Biochemist: Which surface of the target, a DUF3781 domain-containing protein, does this 94-residue minibinder cover?

Target: MNVENELLKNLDRLHTTELGVVRIKKNLSLETNDVVNWCKTKIESPNAIINRKGKNWYISVYDCIITVNAHSYTIITAHKEKK

Starting binder: SMSLLELLLSKGVTPNQVYRLFFWMALVAEKPEGGKEEMDRAMNEFAKNHGMSKKEKDRVIRGIKKAFAGKSLKEKIRIAEEAQKEAERIAANQ

In silico complex, binder last:
């Protein structure tokens, strides 16, 4: 029933592109080069709010929004919502 | 006197959020030092988001750890699924 459970059960499929790594590190000022694992950890958080909209999952956690394509499990982007 | 799931539901935690909490605790327990620092940070925020006292938060953590005692990761995930279904049953009867 719950579409969020689908994402959570498939987190091992998450990946991003070389450009995505650069973009996400820059957008979030990350100190880790393991951007995918960082995103996995945030999506796994009990404080995450996970919504499916169209072809994408949108995950809000703390002040971050992570966008994941629901078919390929590609992390499209991640950025801070609060400015 | 309330069950763990009744407590969570009384704080506005939905059955799906019950699953996500259990699932996450199963994963964090696999980390070095049982993910203590990550656990503390996330559960303090969870308690804040749901208006839970420190005692209520600690009870939830202990209750889930007790349910997971001696279980494999796969069994913990099954327990999370069952907790969601039970929370759904409780909510439907309220």
């Amino acid at each position: 029933m719950n579409v969020e459970n689908e994402l959570l059960k498939n987190l091992d499929r998450l990946h991003t592109t070389e450009l995505g790594v650069v973009r996400i590190k820059k957008n979030l000022s990350l100190e880790t080069n393991d951007v995918v694992n960082w995103c996995k950890t945030k999506i796994e958080s009990p404080n995450a709010i996970i919504n499916r909209k169209g072809k994408n999952w949108y995950i809000s956690v703390y002040d971050c929004i992570i966008t994941v394509n629901a078919h390929s499990y590609t992390i499209i982007t991640a950025h801070k919502e609060k400015k | 006197s309330m069950s763990l799931l009744e407590l969570l539901l009384s704080k506005g935690v939905t059955p799906n959020q019950v699953y996500r909490l259990f699932f996450w605790m199963a994963l964090v327990a696999e980390k070095p030092e049982g993910g203590k620092e990550e656990m503390d940070r996330a559960m303090n925020e969870f308690a804040k988001n749901h208006g839970m006292s420190k005692k209520e938060k600690d009870r939830v953590i202990r209750g889930i750890k007790k349910a997971f005692a001696g279980k494999s990761l796969k069994e913990k995930i099954r327990i999370a699924e069952e907790a969601q279904k039970e929370a759904e049953r409780i909510a439907a009867n309220q």

Structural biologist: It covers the target's first helix, around N5 and L8, a helix end and loop from E44 to A48, and nearby Y62. Binder helices 2 and 3 supply most contacts. Every structure, and every gain, loss or tie in binding, is computed rather than measured.

Biochemist: Binder K65, on helix 4, has no lasting target contact. Does K65D reduce binding?

Structural biologist: No, predicted binding holds. Aspartate makes no lasting contact either, which probably explains why the charge reversal is tolerated. The starting design remains the parent, the one each mutation builds on.

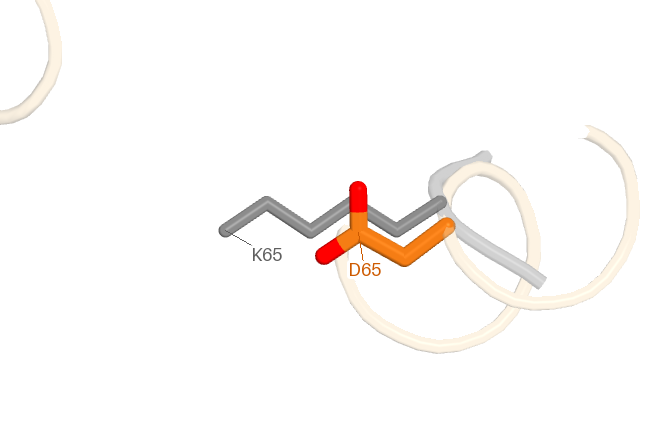
K65D, with old side chain gray and new orange; target residues, blue in close-ups, are too distant to appear. Here and below, any dashes link polar atoms that lie close in one sampled model; the description keeps to bonds found in a majority of the models.

Biochemist: Binder L27, on helix 2, rests against target E44. Would the L27R variant lose grip?

Structural biologist: No, its modelled grip stays about the same, so the parent stands. Arginine keeps the packing and adds a salt bridge to E44, but binder Y19 loses target L8, perhaps offsetting that.

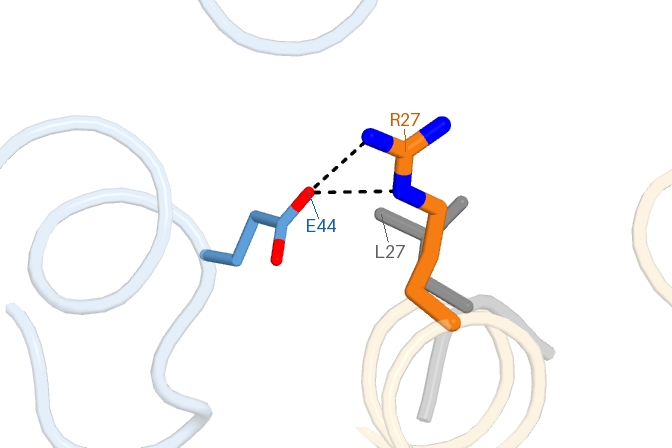
L27R beside target E44.

Biochemist: Binder A42, on helix 3, hydrogen-bonds through its backbone to target N47. With A42W, is binding predicted to drop?

Structural biologist: Yes, it is, and alanine stays. The variant cannot be placed reliably on the target. Tryptophan may be too bulky where the backbone approaches so closely.

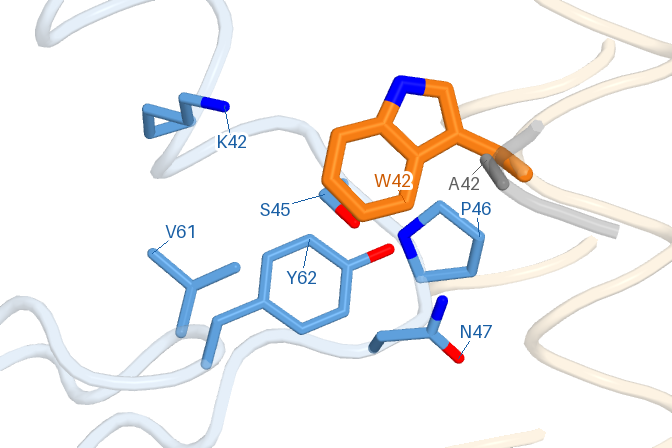
A42W near target P46, N47 and Y62.

Biochemist: Binder W24, on helix 2, lies against target E44, S45 and P46. Would W24F strengthen the grip?

Structural biologist: Yes, it strengthens predicted binding and becomes the parent. Phenylalanine keeps S45 and P46 but not E44, and binder N16 loses target E4. The smaller ring may fit the loop better, though the contacts alone don't explain the gain.

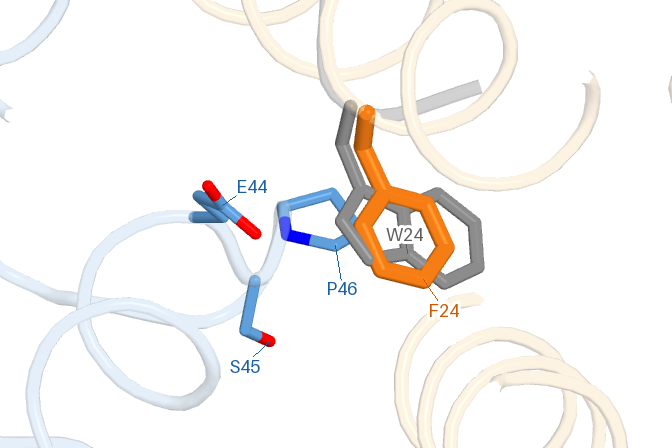
W24F against target E44, S45 and P46.

Biochemist: Next door, binder F23 touches target L8. Is the F23E variant a weaker or stronger partner?

Structural biologist: Far weaker, the prediction suggests, with no dependable binding arrangement. Putting a carboxylate against leucine probably sacrifices a hydrophobic contact and makes shedding water costly.

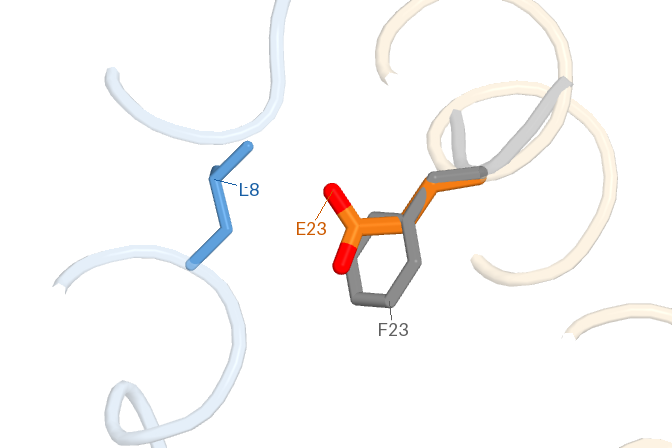
F23E laid onto the parent's pose, beside target L8.

Biochemist: Binder Y19, on helix 2, leans on target N5. Would Y19A make a stronger or weaker candidate?

Structural biologist: Neither; it seems equivalent in the model, and tyrosine stays. Alanine only grazes N5, binder F23 gains target K9, and binder N16 loses target N2. The ring appears dispensable.

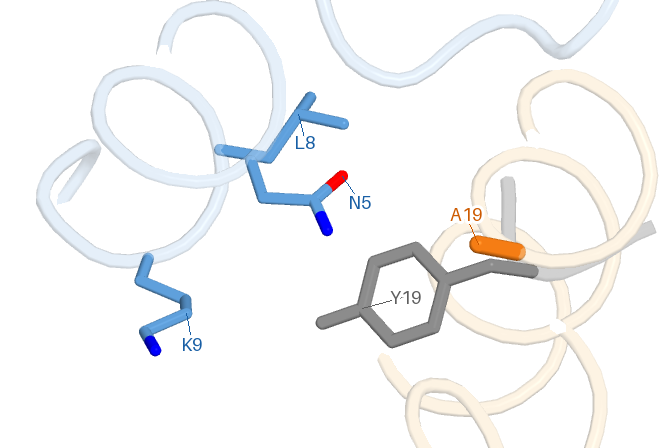
Y19A near target N5, L8 and K9.

Biochemist: Binder L27 still touches target E44, while binder D58, on helix 4, has no stable contact. Does L27R+D58E reduce binding?

Structural biologist: No, it increases predicted binding, and both mutations enter the parent. R27 forms salt bridges with target D12 and E44, despite target K40 nearby; E58 stays unengaged. Binder F23, K31 and R41 gain target L11, T41 and Y62, respectively. The bridges plausibly help, but L27R alone was neutral in the earlier parent, so neither mutation gets sole credit.

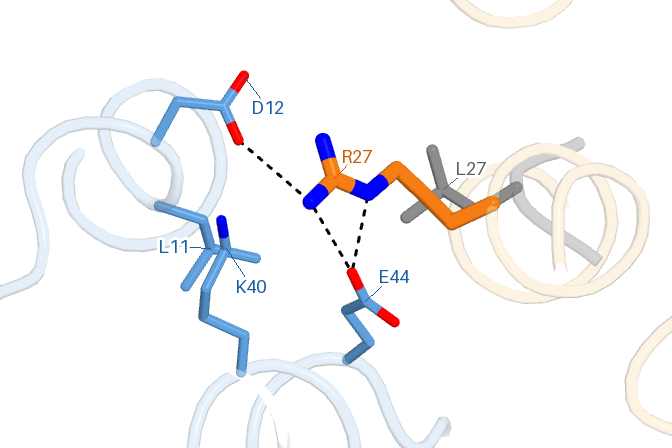
L27R among target L11, D12, K40 and E44.

Biochemist: Binder E45, on helix 3, meets target N47 and Y62; binder A91, on helix 5, lacks a steady partner. Would E45D+A91L lose grip?

Structural biologist: No, the expected grip is much the same, and neither is kept. D45 leaves N47 but still touches Y62 and adds a hydrogen bond to it, possibly an even trade. L91 finds no partner.

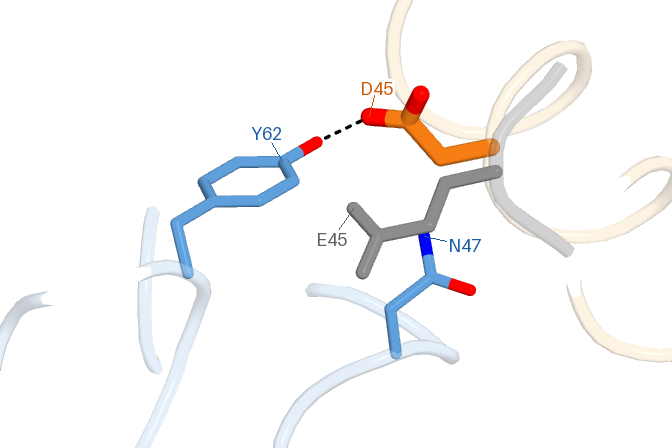
E45D beside target N47 and Y62.

Biochemist: Assume A42F replaces the binder alanine whose backbone bonds to target N47. Is binding predicted to drop?

Structural biologist: Yes, it's predicted to drop sharply. Phenylalanine meets target P46 and the backbone bond disappears. Binder L21, F23 and F24 lose target P46, L11 and E44, respectively. As with tryptophan, bulk here seems to disrupt a close fit.

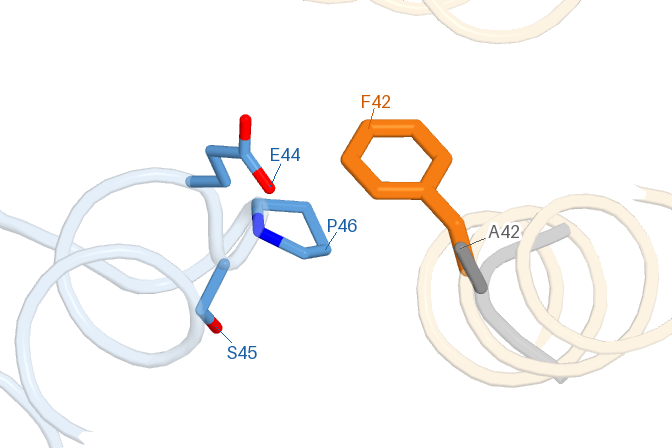
A42F near target E44, S45 and P46, with the old binder laid onto the new pose.

Biochemist: Binder R27 bridges target D12 and E44; binder R41, on helix 3, touches target Y62 near target K42. Would R27E+R41I strengthen the grip?

Structural biologist: No, it greatly weakens the modelled grip. E27 puts negative charge beside E44, its bridges vanish, and binder K31 loses its own bridge to E44. I41 has no lasting contact. Repulsion is a likely cause, though either mutation could contribute.

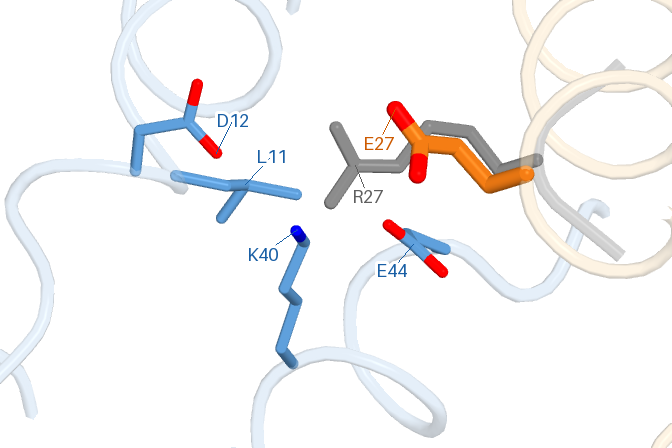
R27E among target L11, D12, K40 and E44.

Biochemist: E45D alone shortens the binder side chain lying against target N47 and Y62. Is that a weaker or stronger partner?

Structural biologist: Apparently neither, by prediction, so the parent stands. Aspartate swaps that packing for a hydrogen bond to Y62, seemingly of similar worth.

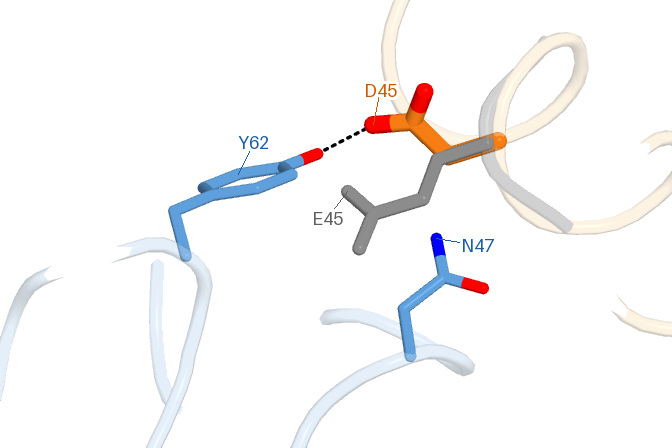
E45D with target N47 and Y62.

Biochemist: E45D+A83K changes that same contact plus binder A83, on helix 5, which has no regular target partner. Stronger or weaker candidate?

Structural biologist: Neither; computed binding seems equivalent, and the pair is left behind. D45 touches and hydrogen-bonds to target Y62, while K83 stays unengaged.

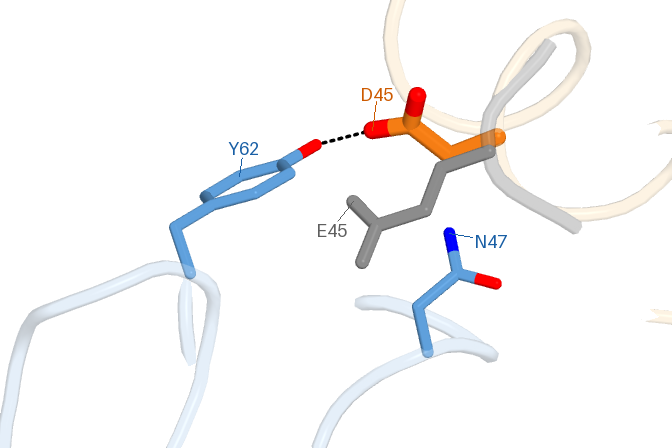
E45D near target N47 and Y62.

Biochemist: Binder E37, on helix 3, makes no stable contact, and E45 still meets target N47 and Y62. Does E37K+E45L reduce binding?

Structural biologist: No, predicted binding increases, giving a new parent. L45 keeps both contacts, K37 makes none, and binder N16 gains a hydrogen bond to target N2. Leucine may suit the tyrosine ring better than an acid does, but its effect can't be separated from the charge reversal.

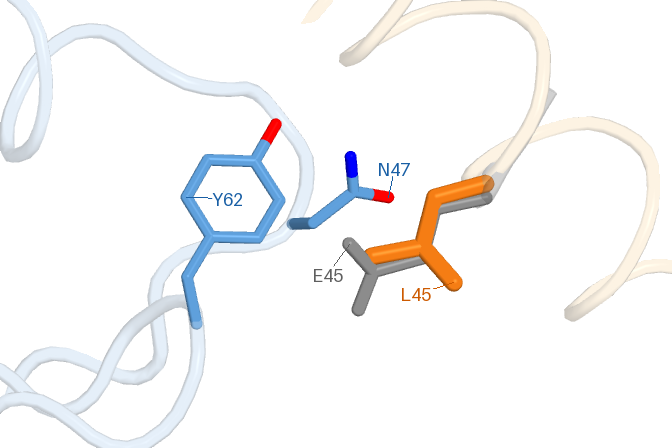
E45L against target N47 and Y62.

Biochemist: Binder V28, on helix 2, has no persistent target contact. Would the V28I variant lose grip?

Structural biologist: No, its modelled grip tightens, and it becomes the parent. Isoleucine just brushes target T41. Its extra carbon may fill a small gap, though so light a contact is a thin explanation.

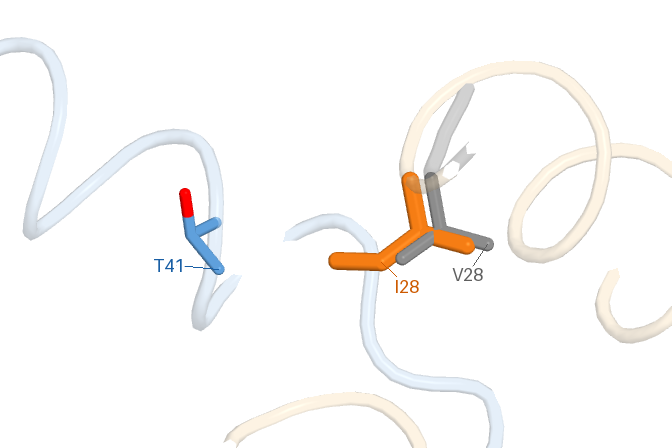
V28I beside target T41.

Biochemist: Assume I28H replaces that isoleucine brushing target T41. Is binding predicted to drop?

Structural biologist: Yes, it's predicted to fall steeply. Histidine holds no target contact, but neither did valine, so that hardly explains it. A polar ring may fit poorly where branched aliphatic side chains sit comfortably.

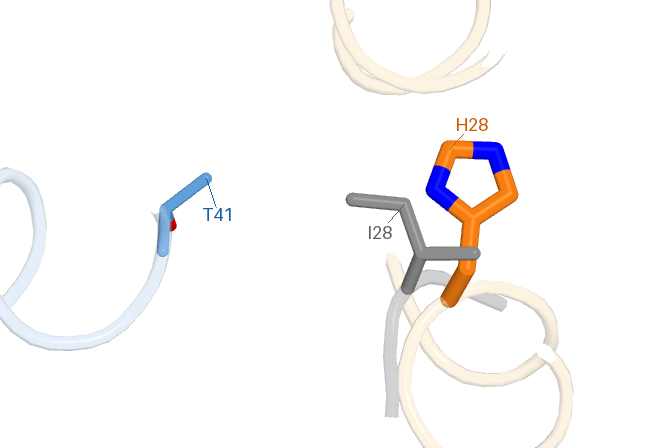
I28H beside target T41.

Biochemist: Binder R27 pairs with target D12 and E44. Would R27D strengthen the grip?

Structural biologist: No, the predicted grip is far weaker. Aspartate loses both bridges and sits against the like-charged E44. This single mutation supports the inference that an acid is unwelcome here.

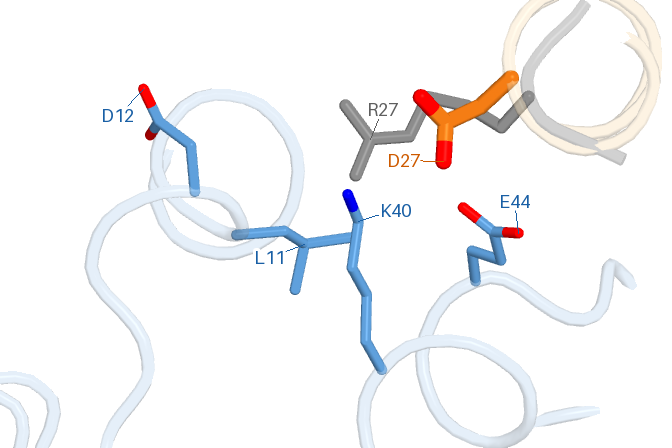
R27D among target L11, D12, K40 and E44.

Biochemist: In this parent, binder F24 covers target E44, S45 and P46. Is F24R a weaker or stronger partner?

Structural biologist: Much weaker, it appears from the model, which gives no trustworthy placement. Despite the nearby glutamate, a flexible, charged side chain probably can't replace an aromatic ring against proline.

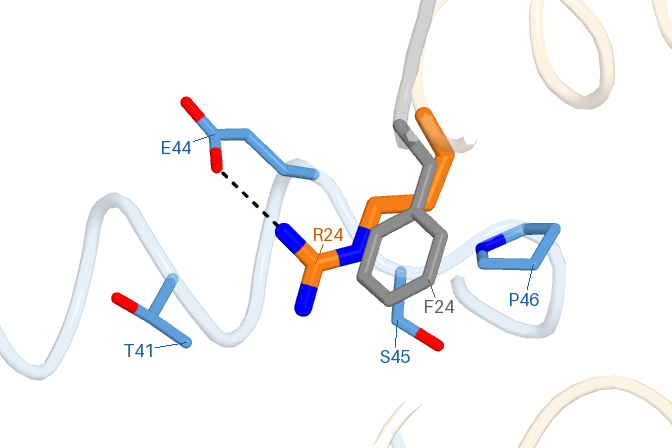
F24R near target T41, E44, S45 and P46.

Biochemist: Binder Y19 touches target N5. Binder E38, on helix 3, touches target T41, forms a salt bridge with target K42 and hydrogen-bonds to Y62. Would Y19R+E38G be a stronger or weaker candidate?

Structural biologist: Far weaker by prediction, with its position on the target uncertain. Glycine removes the glutamate's interactions and may loosen the helix. The tolerance of Y19A points toward E38G, but arginine could do harm of its own.

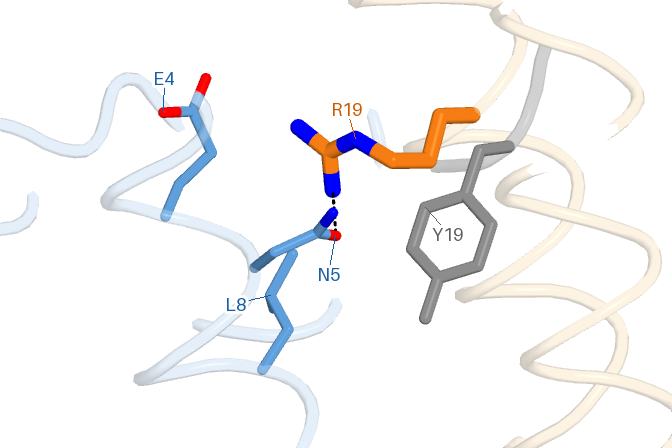
Y19R near target E4, N5 and L8.

Biochemist: Which design comes out best overall?

Structural biologist: The one carrying W24F+L27R+V28I+E37K+E45L+D58E. It is predicted to bind far better than the start, with a confidently modelled interface.

Final binder: SMSLLELLLSKGVTPNQVYRLFFFMARIAEKPEGGKKEMDRAMNLFAKNHGMSKKEKERVIRGIKKAFAGKSLKEKIRIAEEAQKEAERIAANQ

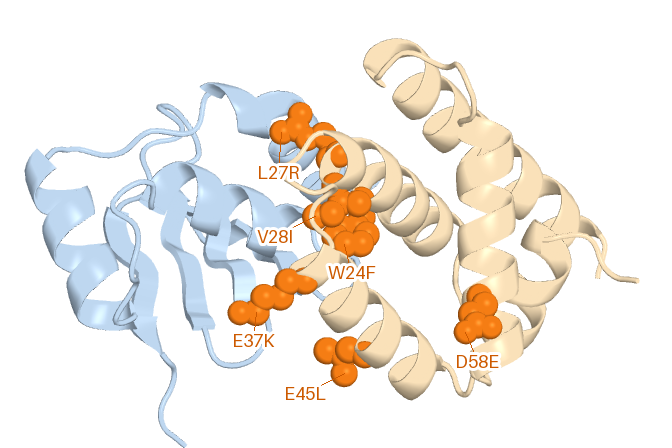
The final complex, target pale blue and binder pale orange, with changed side chains as orange spheres.

Biochemist: So what does this target want from a binder?

Structural biologist: The predictions favor a hydrophobic center with matched charges beside it. On binder helix 2, that means F23 against target L8 and L11, with L21 and F24 against target P46, and phenylalanine preferred to tryptophan at 24. Binder R27 faces target D12 and E44, binder K31 also pairs with E44, and isoleucine does best of those tried at 28.

On helix 3, they favor a small residue at 42, where the backbone, like that of binder F46, bonds to target N47. Binder E38, R41 and L45 gather around target Y62, though their individual worth is unresolved. Binder positions 65, 83 and 91 tolerate the changes tried, and 19 accepts alanine. The predictions argue against acids at 23 or 27, arginine at 24, histidine at 28, aromatic bulk at 42, and the pairing Y19R+E38G.